# Reading an Interface One Substitution at a Time

The target is a polymerase nucleotidyl transferase domain-containing protein from bacteria.

Target sequence: MEKARIELPKDKIADFCKKWKVQEFALFGSVLRDDFMPESDVDVLVDFEPDARRSLLDIGTMVDDLQKIFGREVDLLTRKAVEQSRNYIRRKEILSSIEVVYVA

Starting binder sequence: MRKEYRPYYDALIKIVESRGLSPEEKRIFRKIADYVMNSKAMEEVAPLLEGYNPNNIDDVLRIFSIAFNLTPGMDEEDVYYEMKDILGLN

Predicted complex (target, then binder):
């Protein structure tokens, strides 16, 4: 069973998800593995509620929020973007190896 | 960031700095440019750059529109026109 290699501030993650209408918040990538380093990015996969709307400037604020929550650089992807990716190897790798942290 | 994206990043930042945006809007644009250009999802973009020119403003906006589609999953055309609106390039 996969487990994050960092402390998870679940209350702050829940607040983020309520603010941005995220229905599922998951981690993927090295944060779930033994090769995670102190300076590694945290890879985040979000699934938005169907009626969530975001401007470009909202995206920047979301990234700010996440960097404050995790205290390091964050690679933010959405389930929509991953499922649409033509890189089927990367898509399969991500979607088969996630740790869900929040569900609305 | 991959070295081949640097000219597009620098071109966008130059445009942002030349427009009448607030300091906070400029900061946020730098943030989103950094975020998308450093994302691992950007590996899909490098092969596409052959058809683009970083000295062409429209090409710069198109590369960033693709980047936003691959990372937070925004619609490519929506992003393109939103950037033009914010930057006053209509």
């Amino acid at each position: 069973m996969e487990k994050a290699r960092i402390e998870l501030p679940k209350d702050k993650i829940a607040d983020f998800c309520k603010k941005w209408k995220v229905q599922e918040f998951a981690l993927f990538g090295s944060v779930l593995r033994d090769d995670f380093m102190p300076e590694s990015d945290v890879d985040v996969l979000v699934d938005f509620e169907p009626d969530a709307r975001r401007s470009l400037l909202d995206i920047g604020t979301m990234v700010d929020d996440l960097q404050k929550i995790f205290g390091r650089e964050v690679d933010l992807l959405t389930r929509k973007a991953v499922e649409q990716s033509r890189n089927y190897i990367r898509r399969k790798e991500i979607l088969s190896s996630i740790e869900v942290v929040y569900v609305a | 960031m991959r070295k081949e994206y640097r000219p597009y990043y620098d071109a966008l930042i130059k445009i942002v700095e030349s427009r009448g945006l607030s300091p906070e809007e400029k900061r946020i644009f730098r943030k989103i440019a950094d975020y998308v250009m450093n994302s691992k999802a950007m590996e899909e973009v490098a092969p596409l750059l052959e058809g683009y020119n970083p000295n062409n403003i429209d090409d710069v906006l198109r590369i960033f529109s693709i980047a936003f589609n691959l990372t937070p999953g925004m619609d490519e055309e929506d992003v393109y026109y939103e950037m033009k609106d914010i930057l006053g390039l209509n």

Every structure and every verdict on binding below comes from computation, not from experiment.

## Helix 2 and the neighboring edge of helix 3

**Trial 1** makes two substitutions in the starting design, F29I + E44N. Note re F29I + E44N: predicted to weaken affinity for the target greatly. The starting design therefore remains the parent sequence, meaning the best design so far. On the binder's helix 2, F29 rests against the target's L57; on helix 3, E44 hydrogen-bonds to the target's S85. The model places neither I29 nor N44 with confidence, so both contacts become doubtful. Asparagine is shorter than glutamate and uncharged, which may make S85 harder to reach, but the pair can't be separated here.

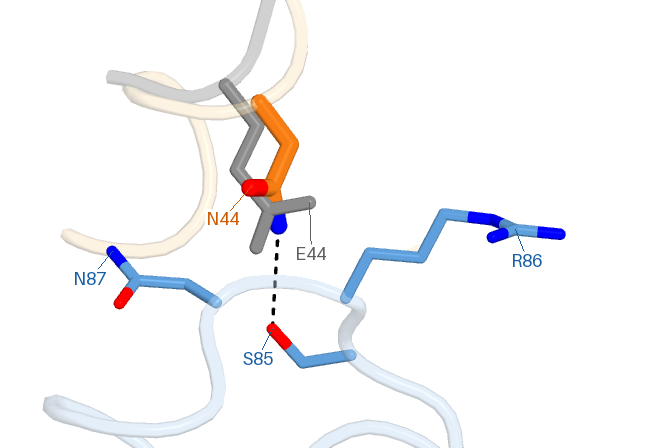
Close-up of E44N near the target's S85, R86 and N87, with the old side chain gray, the new one orange and the target's residues blue. Throughout, dashed lines are the polar contacts of just the one model drawn; the text follows the consensus of the predictions, so the two can differ.

**Trial 2** is F29L alone. In simulations of the complex with the target, the F29L variant is predicted to bind less favorably than the parent sequence, which stays in place. Yet L29 still sits against the target's L57, and the binder's I32 gains contact with the target's G60. The losses lie farther off: K40's backbone hydrogen bond to the target's D75, and T71's packing on the target's L77. Leucine is smaller than phenylalanine and may cover L57 less fully, though the contacts alone don't settle the matter.

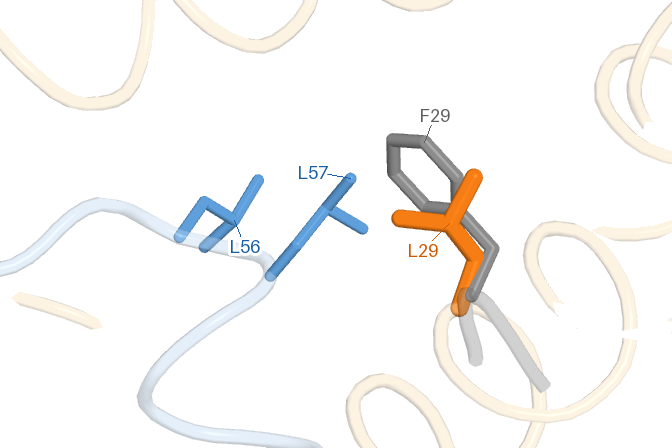
Close-up of F29L beside the target's L56 and L57.

**Trial 3** pairs I28E + A41Y. The I28E + A41Y variant binds the target worse, probably, so the parent sequence is unchanged. In the parent, I28 on helix 2 packs against the target's L57 and G60. E28 makes only slight contact there and with the target's T61. On helix 3, Y41 turns A41's faint contact into real packing on the target's F28, L77 and R90, and the binder's E44 gains a salt bridge with R90. Meanwhile R27 loses its salt bridge with the target's D64, and K31 loses contact with V63 and Q67. A plausible reason is that a charged side chain suits greasy L57 poorly; whether Y41 helps or hurts stays hidden.

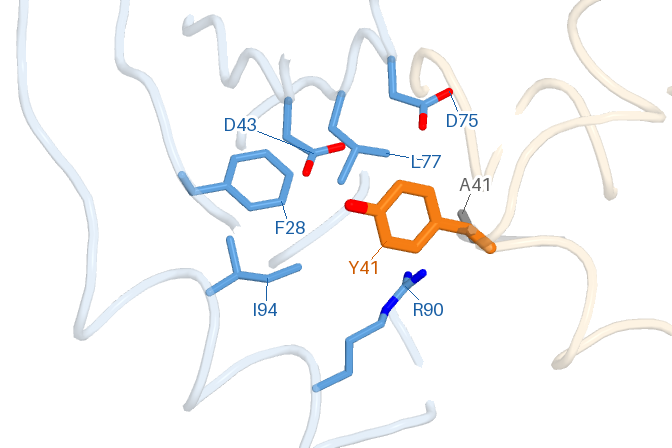
Close-up of A41Y with the target's F28, D43, D75, L77, R90 and I94.

**Trial 4** returns to the same helix 2 position with I28Y alone. Note re I28Y: predicted to weaken affinity for the target greatly. The parent sequence stands. I28 had packed on the target's L57 and G60, whereas the model can't settle on a position for Y28. Because this is a single substitution, the predicted loss belongs to it. Tyrosine is much bulkier than isoleucine and carries a polar hydroxyl, so it may simply fit this spot badly.

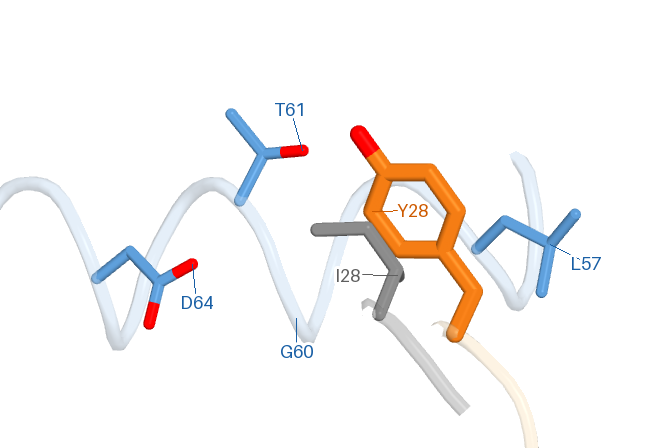
Close-up of I28Y near the target's L57, G60, T61 and D64.

## The end of helix 4

**Trial 5** joins L70V + P72L. In simulations of the complex with the target, the L70V + P72L variant is predicted to bind more favorably than the starting design, and it becomes the new parent sequence. Position 70 barely matters by contact: leucine grazes the target's L77 and A81, valine only A81. At position 72, proline packs on the target's I59; leucine keeps that contact and adds L76 and T78, while the backbone hydrogen bond to T78 persists. Nearby, N69 gains hydrogen bonds to the target's Q84, and G73's backbone gains one to K80. Leucine's longer hydrophobic side chain probably covers more of this surface, but the two substitutions share the credit.

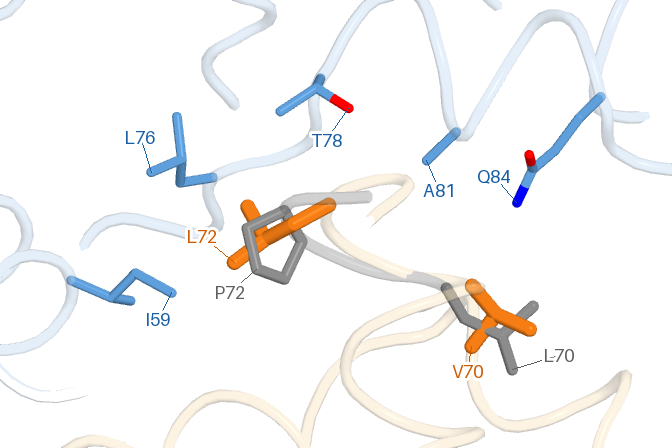
Close-up of P72L and L70V with the target's I59, L76, T78, A81 and Q84.

## Helix 2 and the loop that follows it

**Trial 6** is I28L, tested on the new parent. The I28L variant binds the target better, probably, and it is carried forward. L28 packs on the same two target residues as I28 did, L57 and G60. Around it, the binder's E25 and I86 gain contact with L57, and K31 with G60. Isoleucine and leucine have the same atoms in different arrangements, so the likely benefit is one of shape: leucine's branch sits farther out and may let the neighbors close in.

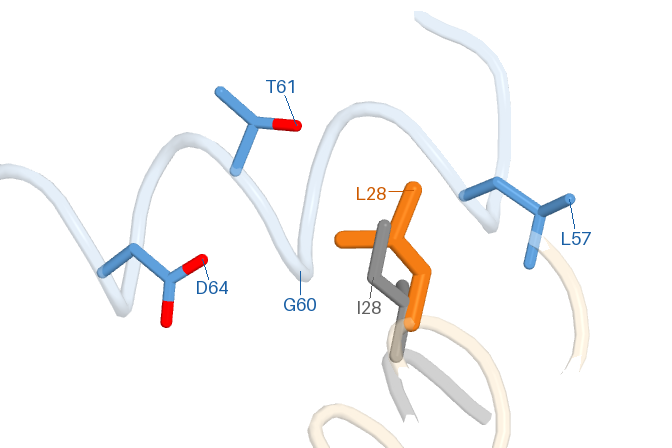
Close-up of I28L near the target's L57, G60, T61 and D64.

**Trial 7** combines I32V on helix 2 with S39N in the following loop. Note re I32V + S39N: predicted to weaken affinity for the target greatly, so the parent sequence is kept. I32 packs on the target's L56 and I59; V32 holds only I59. S39 hydrogen-bonds to the target's D75, while N39 merely brushes D75, L76, L77 and R90. K40 also loses its salt bridge with the target's D43, and Y35 its contact with I59. Valine is one carbon shorter than isoleucine, which may explain the lost reach to L56. How much each substitution costs is unknown.

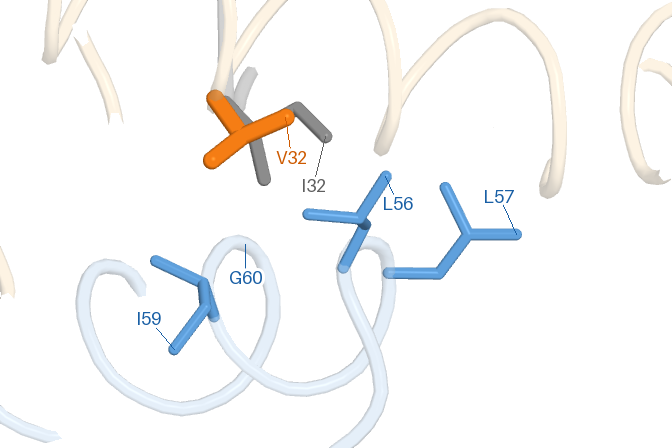
Close-up of I32V with the target's L56, L57, I59 and G60.

## Helix 2 with helices 3 and 5

**Trial 8** brings together F29L + E43D + M83F. In simulations of the complex with the target, the F29L + E43D + M83F variant is predicted to bind more favorably than the parent sequence, and it takes over that role. L29 again holds the target's L57, as F29 did. Position 43, on helix 3, has no steady target contact with either acid. On helix 5, M83 only grazes the target's L56, while F83 packs against it, perhaps because its large aromatic ring offers more hydrophobic surface. F29L alone was predicted to be worse in trial 2, but in a different parent, so either the background or its partners could account for the change.

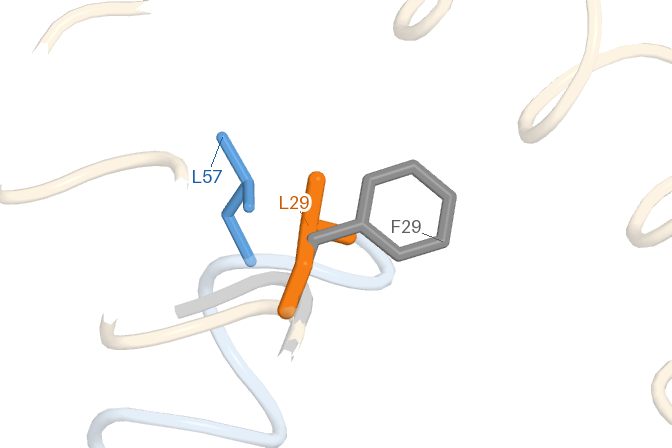
Close-up of F29L beside the target's L57.

**Trial 9** tests L28Y + K40R. The L28Y + K40R variant binds the target much worse, probably, and the parent sequence stays. Y28 keeps G60, adds T61 and hydrogen-bonds to the target's D64, but gives up L57. On helix 3, K40 makes a salt bridge with the target's D43 and a backbone hydrogen bond to D75; R40 only skims D75 and R90. S39 loses its hydrogen bond to D75 too. The new polar contact at D64 apparently doesn't repay what is lost, although the cost can't be divided between the two positions.

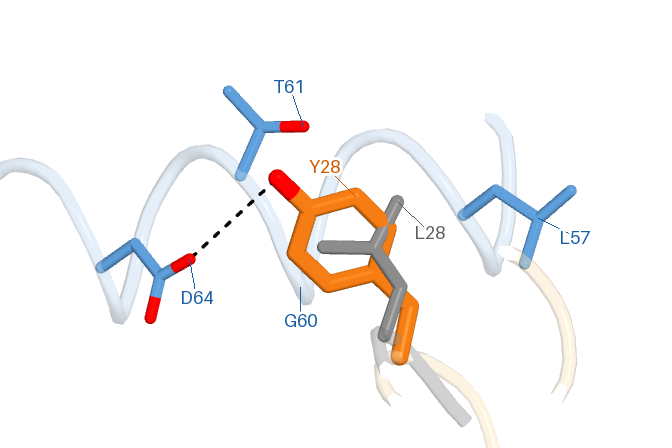
Close-up of L28Y near the target's L57, G60, T61 and D64.

**Trial 10** makes three substitutions, I32E + K40Q + E82P. Note re I32E + K40Q + E82P: predicted to weaken affinity for the target greatly. The parent sequence holds. E32 packs on the target's L57, I59 and G60, and its side chain hydrogen-bonds to G60's backbone, but contact with L56 goes. Q40 packs on the target's R90 and loses both the D43 salt bridge and the backbone bond to D75. P82, on helix 5, still touches L56 but loses S55 and the side-chain hydrogen bond to L56's backbone. One likely factor is that uncharged glutamine can't form a salt bridge with D43; the three effects remain tangled.

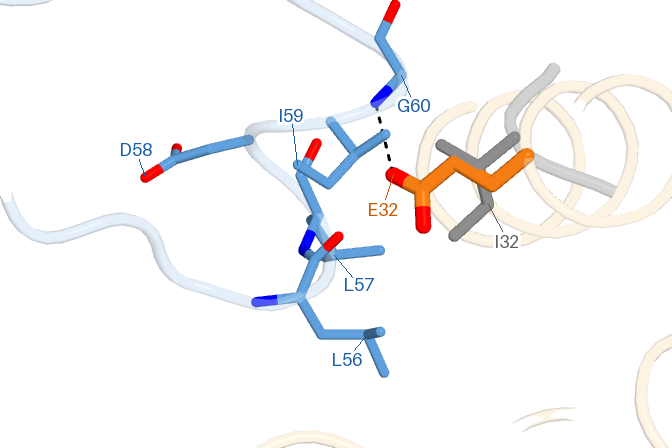
Close-up of I32E with the target's L56, L57, D58, I59 and G60.

## Helix 4 and the loop beyond it

**Trial 11** is N69D alone. In simulations of the complex with the target, the N69D variant is predicted to bind about as favorably as the parent sequence, which is retained. N69 barely meets the target's A81 and Q84. D69 hydrogen-bonds to Q84 through both backbone and side chain, yet no predicted gain follows. Perhaps these bonds only replace ones that water would otherwise supply.

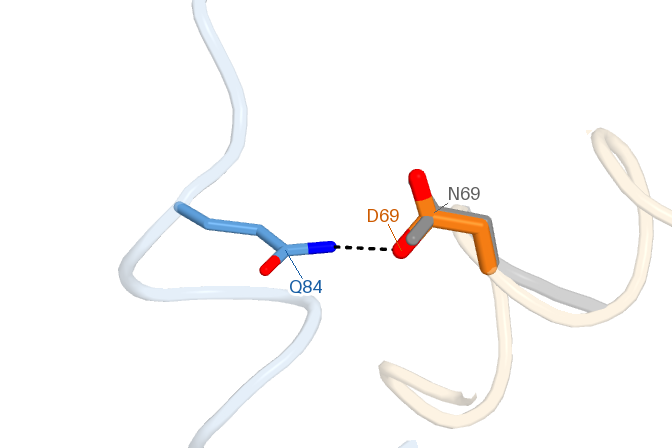
Close-up of N69D beside the target's Q84.

**Trial 12** pairs G73A, in the loop after helix 4, with F83M on helix 5. The G73A + F83M variant binds the target about equally, probably, and isn't carried forward. G73 lightly touches the target's T78, K80, A81 and Q84; A73 packs on K80 and A81. M83 still packs on L56, joined there by the binder's M74. Alanine adds just one methyl group, so a small effect is unsurprising, though opposing effects at the two positions could also cancel.

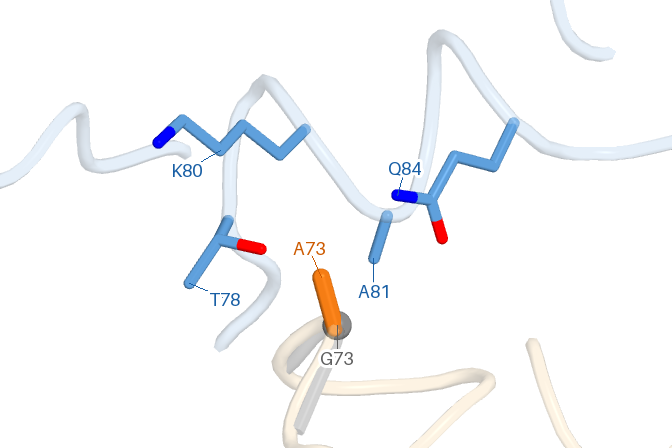
Close-up of G73A with the target's T78, K80, A81 and Q84.

## The L57 patch and the D75 edge

**Trial 13** combines L29V + Y35N + F83M. Note re L29V + Y35N + F83M: predicted to weaken affinity for the target. The parent sequence remains. V29 barely reaches the target's L57, where L29 packs. N35 keeps Y35's contacts with V63 and L76, including the side-chain hydrogen bond to L76's backbone, and M83 still covers L56. Elsewhere, S39 loses its bond to D75 and K40 its salt bridge with D43. Valine's shorter side chain is a reasonable suspect, but not an isolated one.

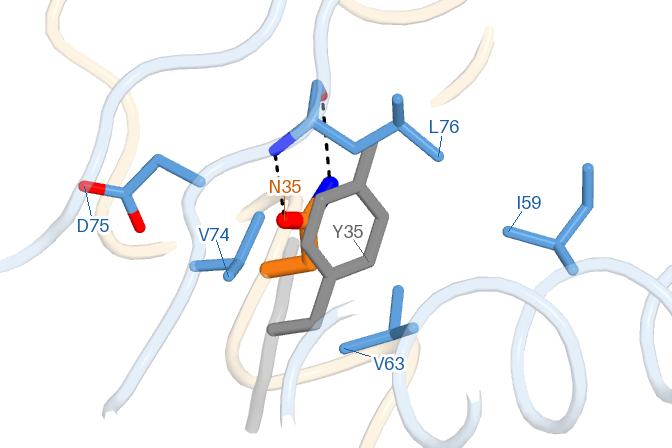
Close-up of Y35N with the target's I59, V63, V74, D75 and L76.

**Trial 14** makes the substitutions I32L + S39L + A41T. In simulations of the complex with the target, the I32L + S39L + A41T variant is predicted to bind far less favorably than the parent sequence, which is kept. L32 holds the target's L56 but drops I59. L39 packs on D75, where S39 had hydrogen-bonded, and K40 loses its backbone bond to the same residue. T41 gains a hydrogen bond to the target's R90. Leucine has no polar side-chain group to offer an acid, a likely part of the cost, though the share due to each substitution is unknown.

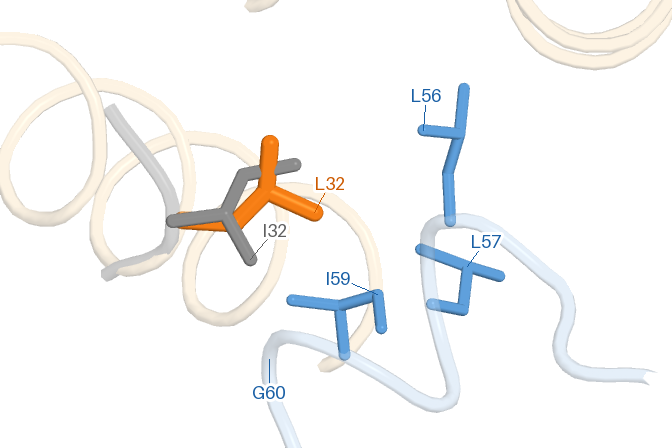
Close-up of I32L with the target's L56, L57, I59 and G60.

## Across helices 2, 3 and 4

**Trial 15** joins L28F + E44I + V70T. The L28F + E44I + V70T variant binds the target much worse, probably, leaving the parent sequence in place. F28 packs on the target's G60 and T61 but loses L57, just as Y28 did in trial 9. I44 swaps the hydrogen bond to S85 for packing on the target's N87. T70 grazes A81 much as V70 does. The binder's F68 and T71 also lose contacts with I59 and L77. An aromatic ring may be too bulky at position 28, even without a hydroxyl, but E44I could matter as well.

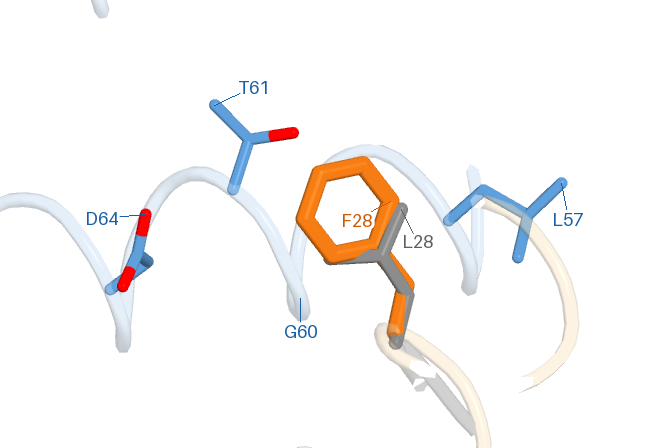
Close-up of L28F near the target's L57, G60, T61 and D64.

**Trial 16** tests I32F + E44Q + L72M. Note re I32F + E44Q + L72M: predicted to weaken affinity for the target. The parent sequence is unchanged. F32 still packs on the target's L56 and I59. M72 keeps all of L72's contacts and adds the target's F48. Q44, however, only brushes S85 and R90, where E44 hydrogen-bonds to S85. Losing glutamate's charge may contribute, but the contacts don't fully explain the result.

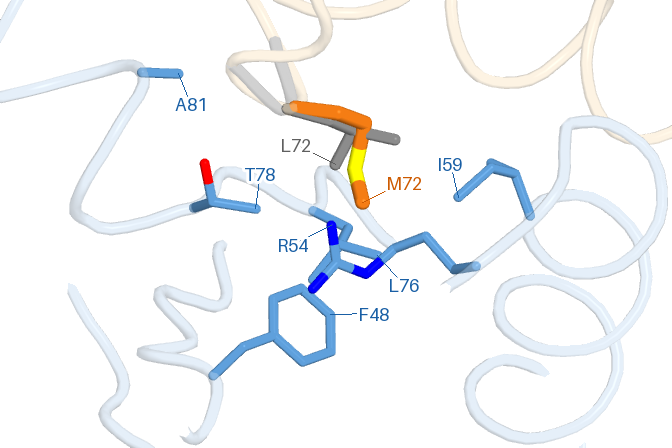
Close-up of L72M with the target's F48, R54, I59, L76, T78 and A81.

The best design overall is the one from trial 8. It carries I28L, F29L, E43D, L70V, P72L and M83F, and is predicted to bind far better than the starting design.

Final binder sequence: MRKEYRPYYDALIKIVESRGLSPEEKRLLRKIADYVMNSKAMDEVAPLLEGYNPNNIDDVLRIFSIAFNVTLGMDEEDVYYEFKDILGLN

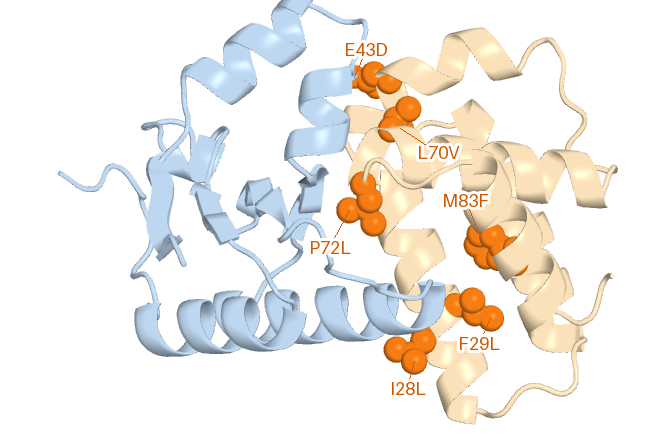
The whole final complex, with the target pale blue, the binder pale orange and the side chains that differ from the start shown as orange spheres.

## What this target wants from a binder

The predictions favor a hydrophobic core on helix 2, facing the target's L56, L57, I59 and G60. Position 28 has the clearest lesson: leucine improves on isoleucine, and tyrosine alone is strongly disfavored. Phenylalanine and glutamate also appear only in losing combinations. At 29, leucine serves in the final design, though alone in the starting design it was predicted to be worse than phenylalanine; the branched isoleucine and valine appear only in losing sets. At 32, keep isoleucine: valine, leucine, phenylalanine and glutamate all came in weaker variants, though never alone.

Around that core, the predictions favor polar and charged partners: S39 for D75, K40 for D43 and E44 for S85. Every replacement tried at these positions came in a losing combination, so the advice is to preserve them, not a proven ranking of side chains.

On helix 4, a leucine at 72 spans I59, L76 and T78; it arrived with L70V, so its own share is uncertain. On helix 5, phenylalanine or methionine at 83 can cover L56. Positions 69 and 73 look tolerant of small changes. Above all, avoid trading contact with L57 for a polar bond nearby, and don't judge a substitution by its contact count alone: several variants gained contacts and were still predicted to bind worse.